# Editing a minibinder against a Heimdallarchaeum phosphatase

The starting design is a 65-residue helical minibinder that lays its first and third helices against a dual specificity protein phosphatase family protein from Heimdallarchaeum.

Target sequence: MVVNFSWLIENEIAGSAFPHLKSDIDFYYSQGIRAMVTLTASKPQFMDRIEQLNINHLHLPIIDFSVPHDKDIYTYLNFIEQNLPKNPVLVHCYAGIGRTGTMLALYLVWFKNLSGEDAINYVRHIRNPSIETLEQEDLVLSFANNINYHREAYKKYFN

Starting binder sequence: MSRFREATSSALLAFFEENAGKSEDEAWKLFQAEFGPNSSLSRKDFLEILRVVRRIREQSSRSDQ

Structure prediction before any mutation:
């Protein structure tokens, strides 16, 4: 069983710690996960099992305790758009707390139109603990406060 | 022995999803009865999350149509 697994939104998007075991991948599949985002420097060891189960995979390394760059955010959001609602998404880093929590909050801002404050509050209470640093918190708040800029930049990036 | 449910991530999500349709006062009363001292959520924070859950549910219903 994978550590720190829980849905942020049932059957839509979830977070967890790093999947160290082949059985962790099988657990994701059993929960309905069909797409994965890996935020650590290294991919999971069991990429062959991920491929065998037809789980779509995005490797998007973010330095521990740090934040994504804008292009990383847009790549992440595009991957989710290509997968939901058909393919429920799992986002993980090492502990499933800081980087994972940050990306889950960005999901809520972008796809659910939440303010940054509401997104952070929701992620922190539903998946306690989440979002470790002031830099991560500020990134979510800034992204939400500049949402119109980011929507236009997203369109240009994928144009 | 505690008669209150542990406030795990899955328990909290299930509670909010099951009770999003209830009045704020009724949902809060049920929350306290179910989790009691096992949750540190204030009424203010509880209501903020409930309202977010309601918004998410309403948006998901529209997108399914």

In the binder's helix 1, Ser9 hydrogen-bonds to the backbone of target Ile126, Leu13 rests against Trp7 and Leu8, and Phe16 covers Ile126. Helix 3 runs from the target's His125, past Tyr122 and Leu114, to Lys112.

All structures and binding effects described here come from computation, not from experiments. Each variant is built from the best design so far, called the parent, and is compared with it.

## S9Y

What happens when Ser9, in binder helix 1, becomes tyrosine? The edit is predicted to be strongly deleterious. Serine's small hydroxyl group reaches the backbone of target Ile126, whereas the tyrosine variant has no reliable placement on the target. A bulky ring probably cannot fit where a side chain approaches the backbone so closely. Ser9 stays.

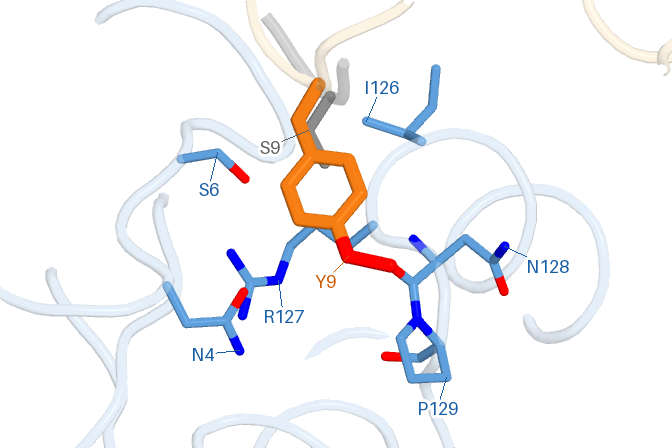
S9Y near target Ser6, Ile126 and Arg127, with the old side chain in gray, the new one in orange and target residues in blue. In every panel, a dashed line is a polar contact in that particular model; the text counts only contacts that most of the models share.

## L41M/I49V

How does the binder fare with methionine at loop position 41 and valine at position 49 of helix 3? Computed binding goes up. Met41 lies against target His125, as leucine did, and Val49 keeps isoleucine's contacts with Tyr122 and His125. A flexible methionine or a smaller valine may fit more comfortably, but the unchanged contacts do not say which matters. Both edits enter the parent.

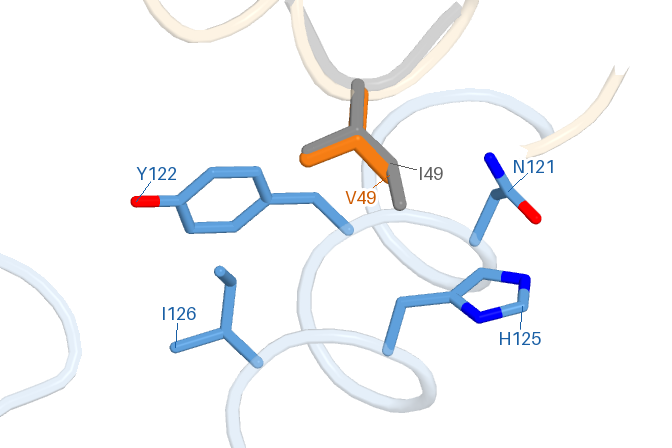
I49V beside target Tyr122, His125 and Ile126.

## S9N/I56V

What comes of pairing asparagine at position 9 with valine at position 56, in helix 3? The predicted effect is strongly negative. In the parent, Ser9 hydrogen-bonds to target Ser6 and the Ile126 backbone, while Ile56 nestles against Ile9 and Lys112. The variant's binding mode is uncertain. Asparagine may be too large or valine too short, and the pair cannot tell us which. Neither is kept.

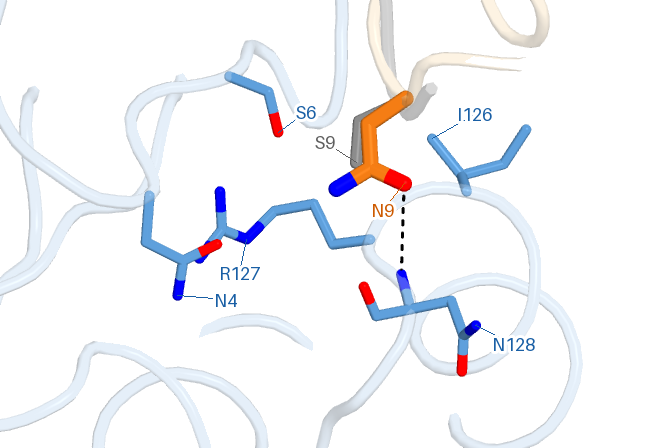
S9N beside target Ser6, Ile126 and Arg127.

## L13A

How does alanine compare with Leu13 in helix 1? It ranks far worse. Leucine spans target Trp7, Leu8 and Glu10, and with alanine the model finds no dependable arrangement for the complex. A methyl group likely leaves this largely nonpolar patch uncovered, so Leu13 remains.

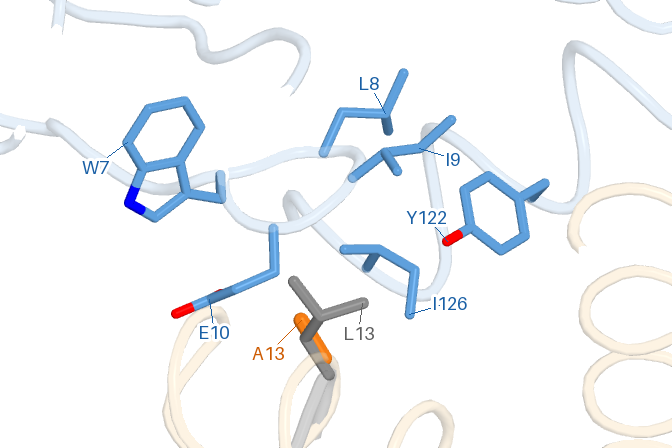
L13A facing target Trp7, Leu8 and Glu10.

## R55K

What follows when one positive residue replaces another at position 55 of helix 3? Computed binding rises sharply. The parent's arginine hydrogen-bonds to the backbone of target Asn113, and lysine keeps that bond while also lying along Leu114. Its slimmer end may let the carbon chain settle against the leucine. Arginine touched Leu114 in the starting design too, so this is only a partial explanation. Lys55 is carried forward.

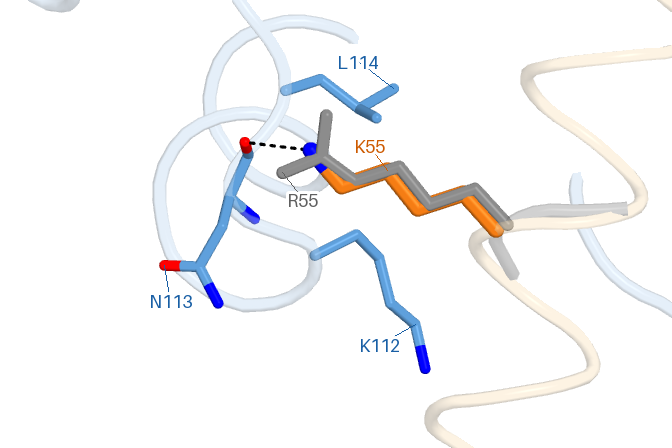
R55K next to target Lys112, Asn113 and Leu114.

## L13F

What does phenylalanine do at position 13? It is predicted to be very harmful. Leucine's fit against target Trp7, Leu8 and Glu10 gives way to a complex that cannot be modelled with confidence. Together with the alanine result, this suggests that size and shape matter as well as hydrophobicity: a rigid ring may crowd a site that a methyl group underfills. Leucine is retained.

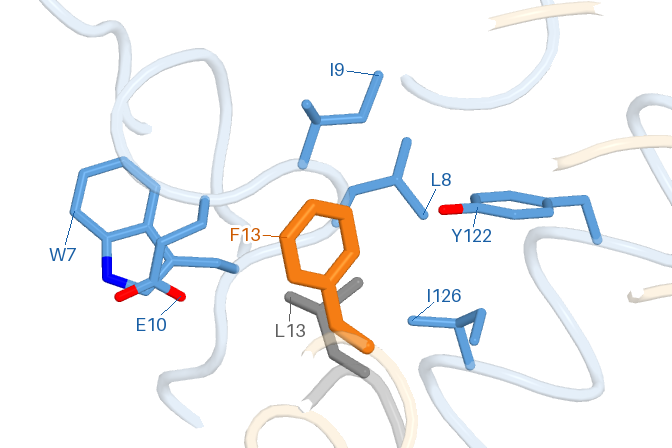
L13F facing target Trp7, Leu8 and Glu10.

## V49N

How does asparagine compare with the parent's Val49? Computed binding drops steeply. Valine sits against the rings of target Tyr122 and His125, while the asparagine variant has no trustworthy position on the target. Burying an amide costs it its hydrogen bonds to water, and this site probably offers little in return. Val49 stays.

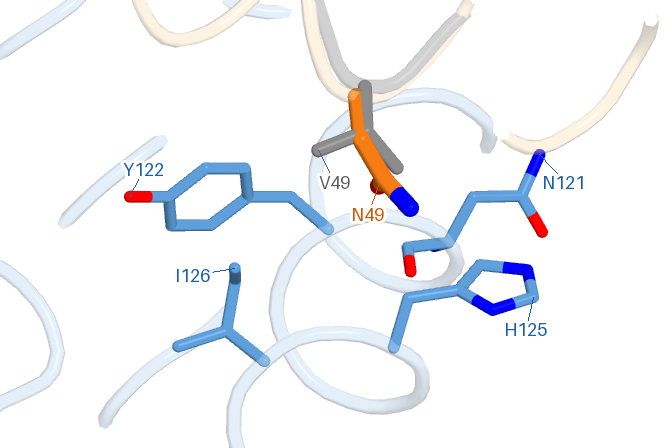
V49N, laid onto the parent's pose, near target Tyr122, His125 and Ile126.

## D45Q/I56E

What is the result of glutamine at position 45 and glutamate at position 56, both in helix 3? The variant ranks far worse. The parent's Asp45 touches target His125 and its Ile56 touches Ile9 and Lys112, but the variant's interface is too uncertain to read. A charge beside the target's nonpolar Ile9 could be costly, as could a longer side chain at His125. The two effects cannot be separated here, and both edits are dropped.

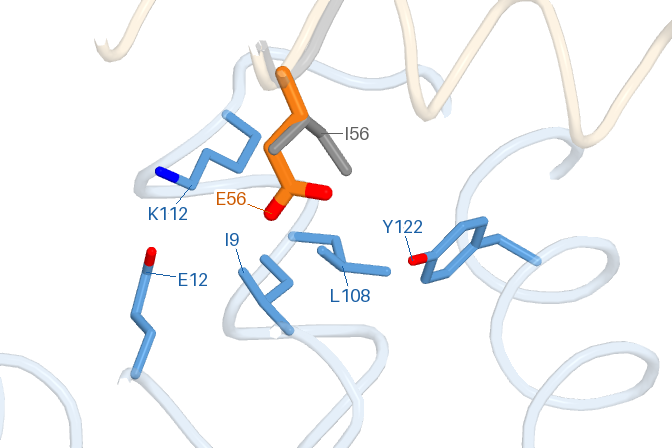
I56E, laid onto the parent's pose, near target Ile9, Lys112 and Tyr122.

## E48R

What does reversing the charge at position 48 of helix 3 do? The edit is predicted to be beneficial. Glutamate hydrogen-bonds to target Asn121. Arginine instead lies against Asn121, forms a salt bridge with Asp118 and hydrogen-bonds to the backbone of Glu117. A long, positive side chain plausibly suits this acidic stretch better than another acid does.

Elsewhere, binder Asp45 gains a hydrogen bond to His125, Lys55 settles against Asn113, and Leu13 exchanges its contact with Glu10 for one with Ile126. Arg48 joins the parent.

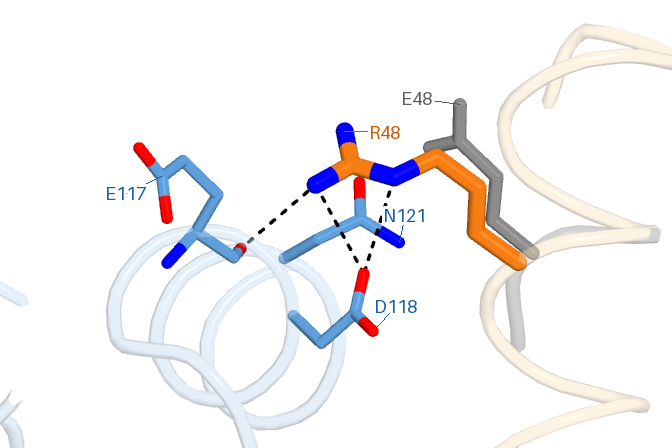
E48R beside target Glu117, Asp118 and Asn121.

## S9P/D45Q

How do proline at position 9 and glutamine at position 45 fare together? The pair is predicted to be strongly deleterious. Proline touches target Ser6 but has no hydroxyl to reproduce serine's hydrogen bonds to Ser6 and Ile126. Gln45 still touches His125, without aspartate's hydrogen bond. Binder Leu13 also slips from Leu8 and Ile126 toward Glu10. Either edit could be responsible, and neither is adopted.

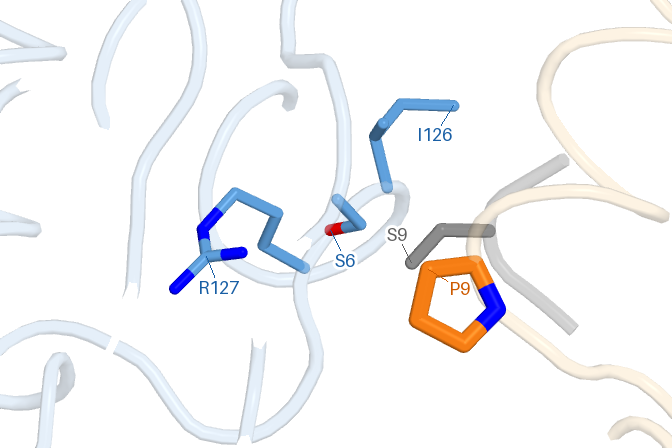
S9P near target Ser6, Ile126 and Arg127.

## D45Q

What does glutamine at position 45 do by itself? Computed binding goes down sharply. Contact with target His125 persists, but the hydrogen bond to it disappears, as does the one from binder Arg48 to the Glu117 backbone. The short, charged aspartate appears to suit His125 better than a longer, neutral amide.

This edit could account for the poor ranking of both earlier pairs that contain it, so the separate costs of I56E and S9P remain unknown. Asp45 stays.

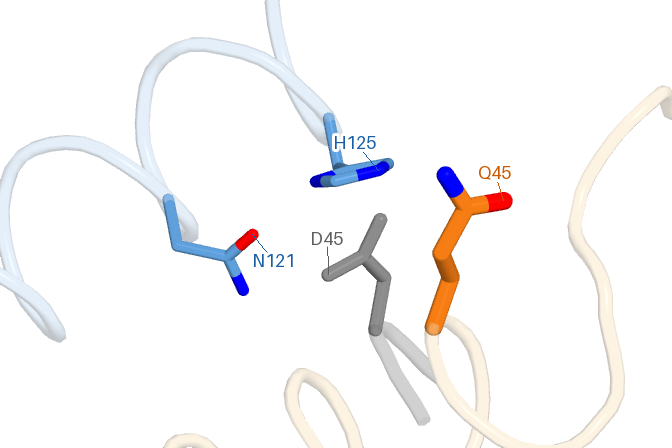
D45Q beside target Asn121 and His125.

## K44E

What about a charge reversal at position 44 of helix 3? It is predicted to be neutral. Neither lysine nor glutamate makes lasting contact with the target, which probably explains why charge matters so little here. The parent keeps Lys44.

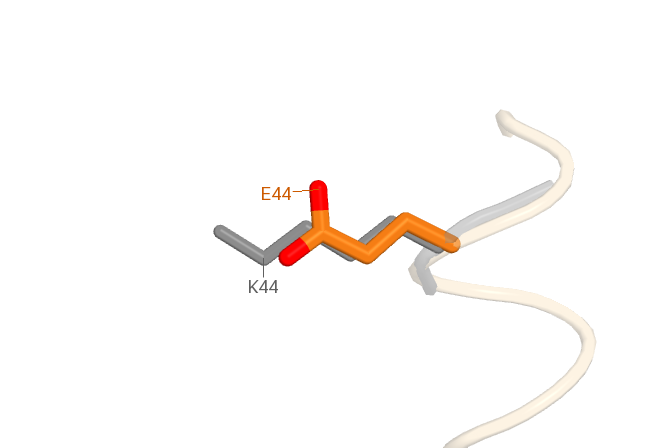
K44E, with no target residue near enough to be drawn.

## P37G

What happens when Pro37, in a binder loop, becomes glycine? The predicted effect is negative. Neither residue steadily touches the target, so contacts do not explain the result. Proline restricts the backbone while glycine frees it, and a looser loop might support the binding surface less well. Pro37 is retained.

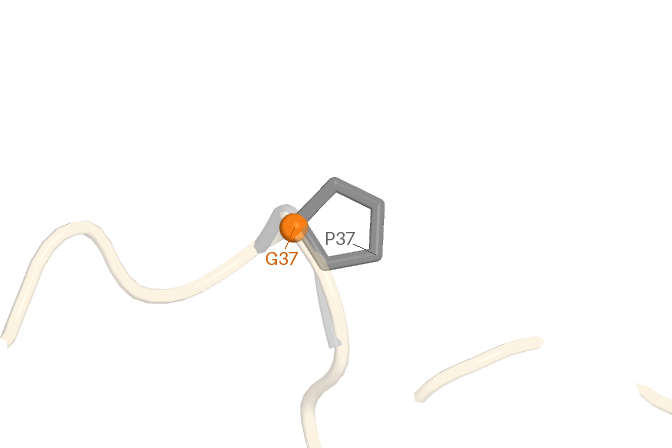
P37G, with no target residue within drawing range.

## V49G

How does glycine fare at position 49? It is predicted to be very harmful. Valine leans on target Tyr122 in the current parent, and without it the binder has no well-defined placement. Glycine removes the nonpolar side chain and also tends to destabilize helices. As with asparagine, the likely lesson is that this site needs hydrophobic filling. Valine remains.

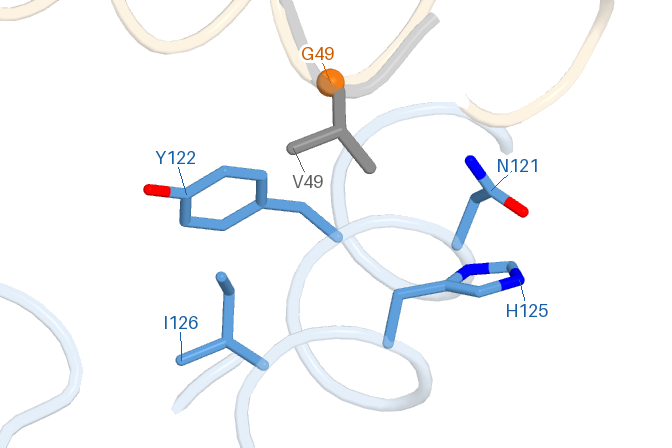
V49G near target Tyr122, His125 and Ile126.

## R48Y

How does tyrosine compare with Arg48? It ranks far worse. Tyrosine touches target Asn121 and hydrogen-bonds to it and to Asp118, but arginine's salt bridge and its bond to the Glu117 backbone are gone. Farther away, binder Gln59 loses its bond to the Lys112 backbone, and Leu13 shifts from Ile126 to Glu10. Considered alongside glutamate, this suggests that the site rewards positive charge more than hydrogen bonding alone. Arg48 stays.

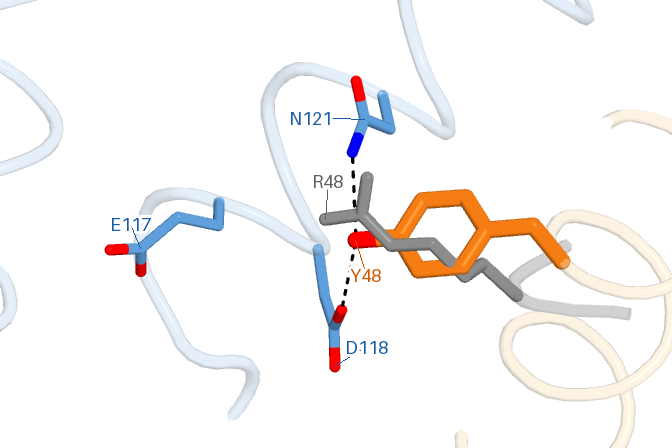
R48Y beside target Glu117, Asp118 and Asn121.

## E17T/V53A

What comes of threonine at position 17 of helix 1 with alanine at position 53 of helix 3? The pair is predicted to be harmless, with no clear gain. Position 17 has no persistent target contact in either form, and both valine and alanine at 53 only graze target Tyr122.

Binder Leu13 picks up Glu10 and Ile56 picks up Tyr122, while the hydrogen bonds from Ser9 to Ser6, Asp45 to His125 and Arg48 to Glu117 vanish. The latter two also vanish with D45Q, so their loss is unlikely to be the whole explanation for that result. The parent is unchanged.

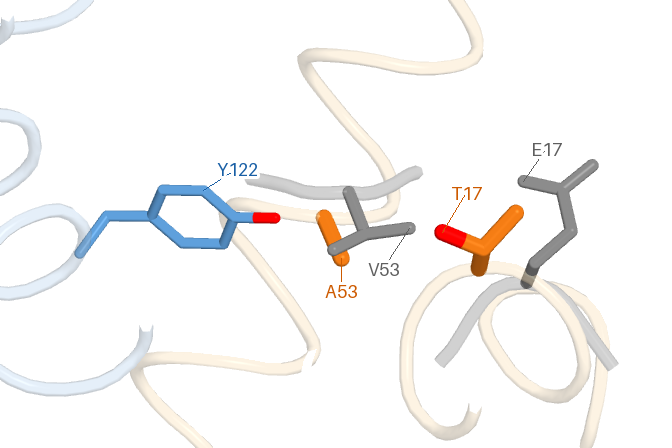
E17T and V53A, with target Tyr122 drawn.

## L12A

What does shortening Leu12 in helix 1 to alanine do? Computed binding falls a long way. Leucine only brushes target His125 and Ile126, and alanine has no stable contact, which seems too small a difference to explain the drop.

The wider interface shifts, however. Binder Ser9 loses Ser6, Leu13 trades Leu8 for Glu10, and Lys55 rests less against Asn113, while Val49 and Val53 gain contact with Ile126 and Tyr122, respectively. Leu12 may help hold the binder's helices in position, and it is kept.

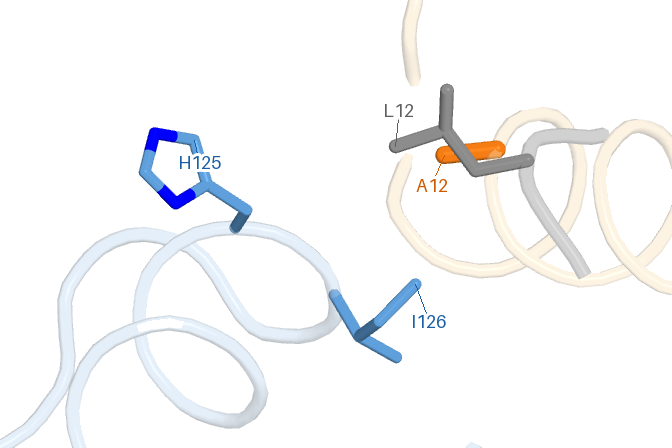
L12A near target His125 and Ile126.

## D45N/V49P

How does helix 3 respond to asparagine at position 45 and proline at position 49? The predicted effect is strongly negative. The parent's Asp45 hydrogen-bonds to target His125 and its Val49 meets Tyr122, but the variant yields no credible binding mode. Proline may disrupt the helix, and asparagine removes a charge beside His125. Their shares of the loss are unknown, and neither is kept.

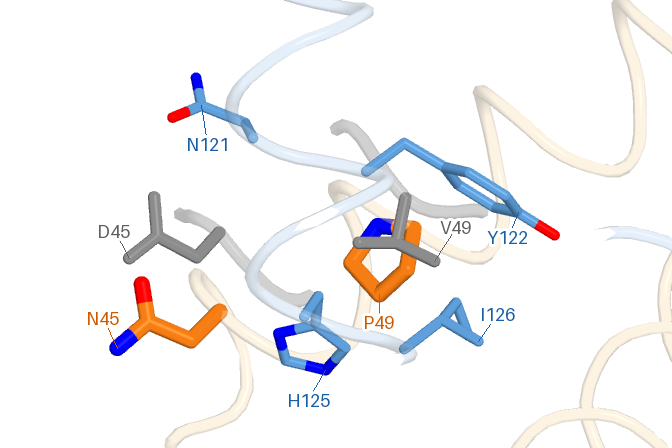
D45N and V49P near target Asn121, Tyr122, His125 and Ile126.

## The resulting design

The best design overall carries L41M/E48R/I49V/R55K. It ranks far better than the start, and its interface is predicted with confidence.

Final binder sequence: MSRFREATSSALLAFFEENAGKSEDEAWKLFQAEFGPNSSMSRKDFLRVLRVVRKIREQSSRSDQ

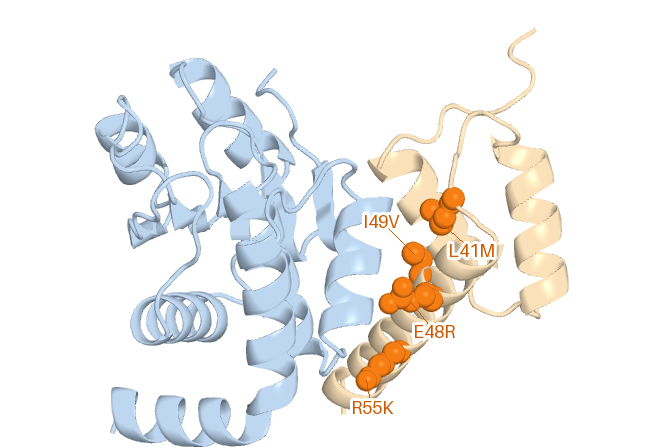
The whole final complex, with the target in pale blue, the binder in pale orange and side chains that differ from the start as orange spheres.

## What this target wants from a binder

The predictions favor closely fitted nonpolar side chains over the target's Trp7, Leu8, Tyr122 and Ile126. Leucine suits binder position 13, and valine or isoleucine suits position 49. Phe16, Met41, Val52 and Ile56 complete the modelled nonpolar surface, although none is tested alone.

Among polar positions, the predictions favor a small serine at 9 against the Ile126 backbone, aspartate at 45 beside His125, arginine at 48 paired with Asp118, and lysine at 55 along Asn113 and Leu114. Binder Gln59 adds a modelled hydrogen bond to the Lys112 backbone.

They disfavor tyrosine at 9 or 48, alanine or phenylalanine at 13, glutamine at 45, and asparagine or glycine at 49. Position 44, and positions 17 and 53 as a pair, tolerate the edits tried. Having little contact with the target does not make a residue expendable, however: the predictions favor keeping both Leu12 and Pro37.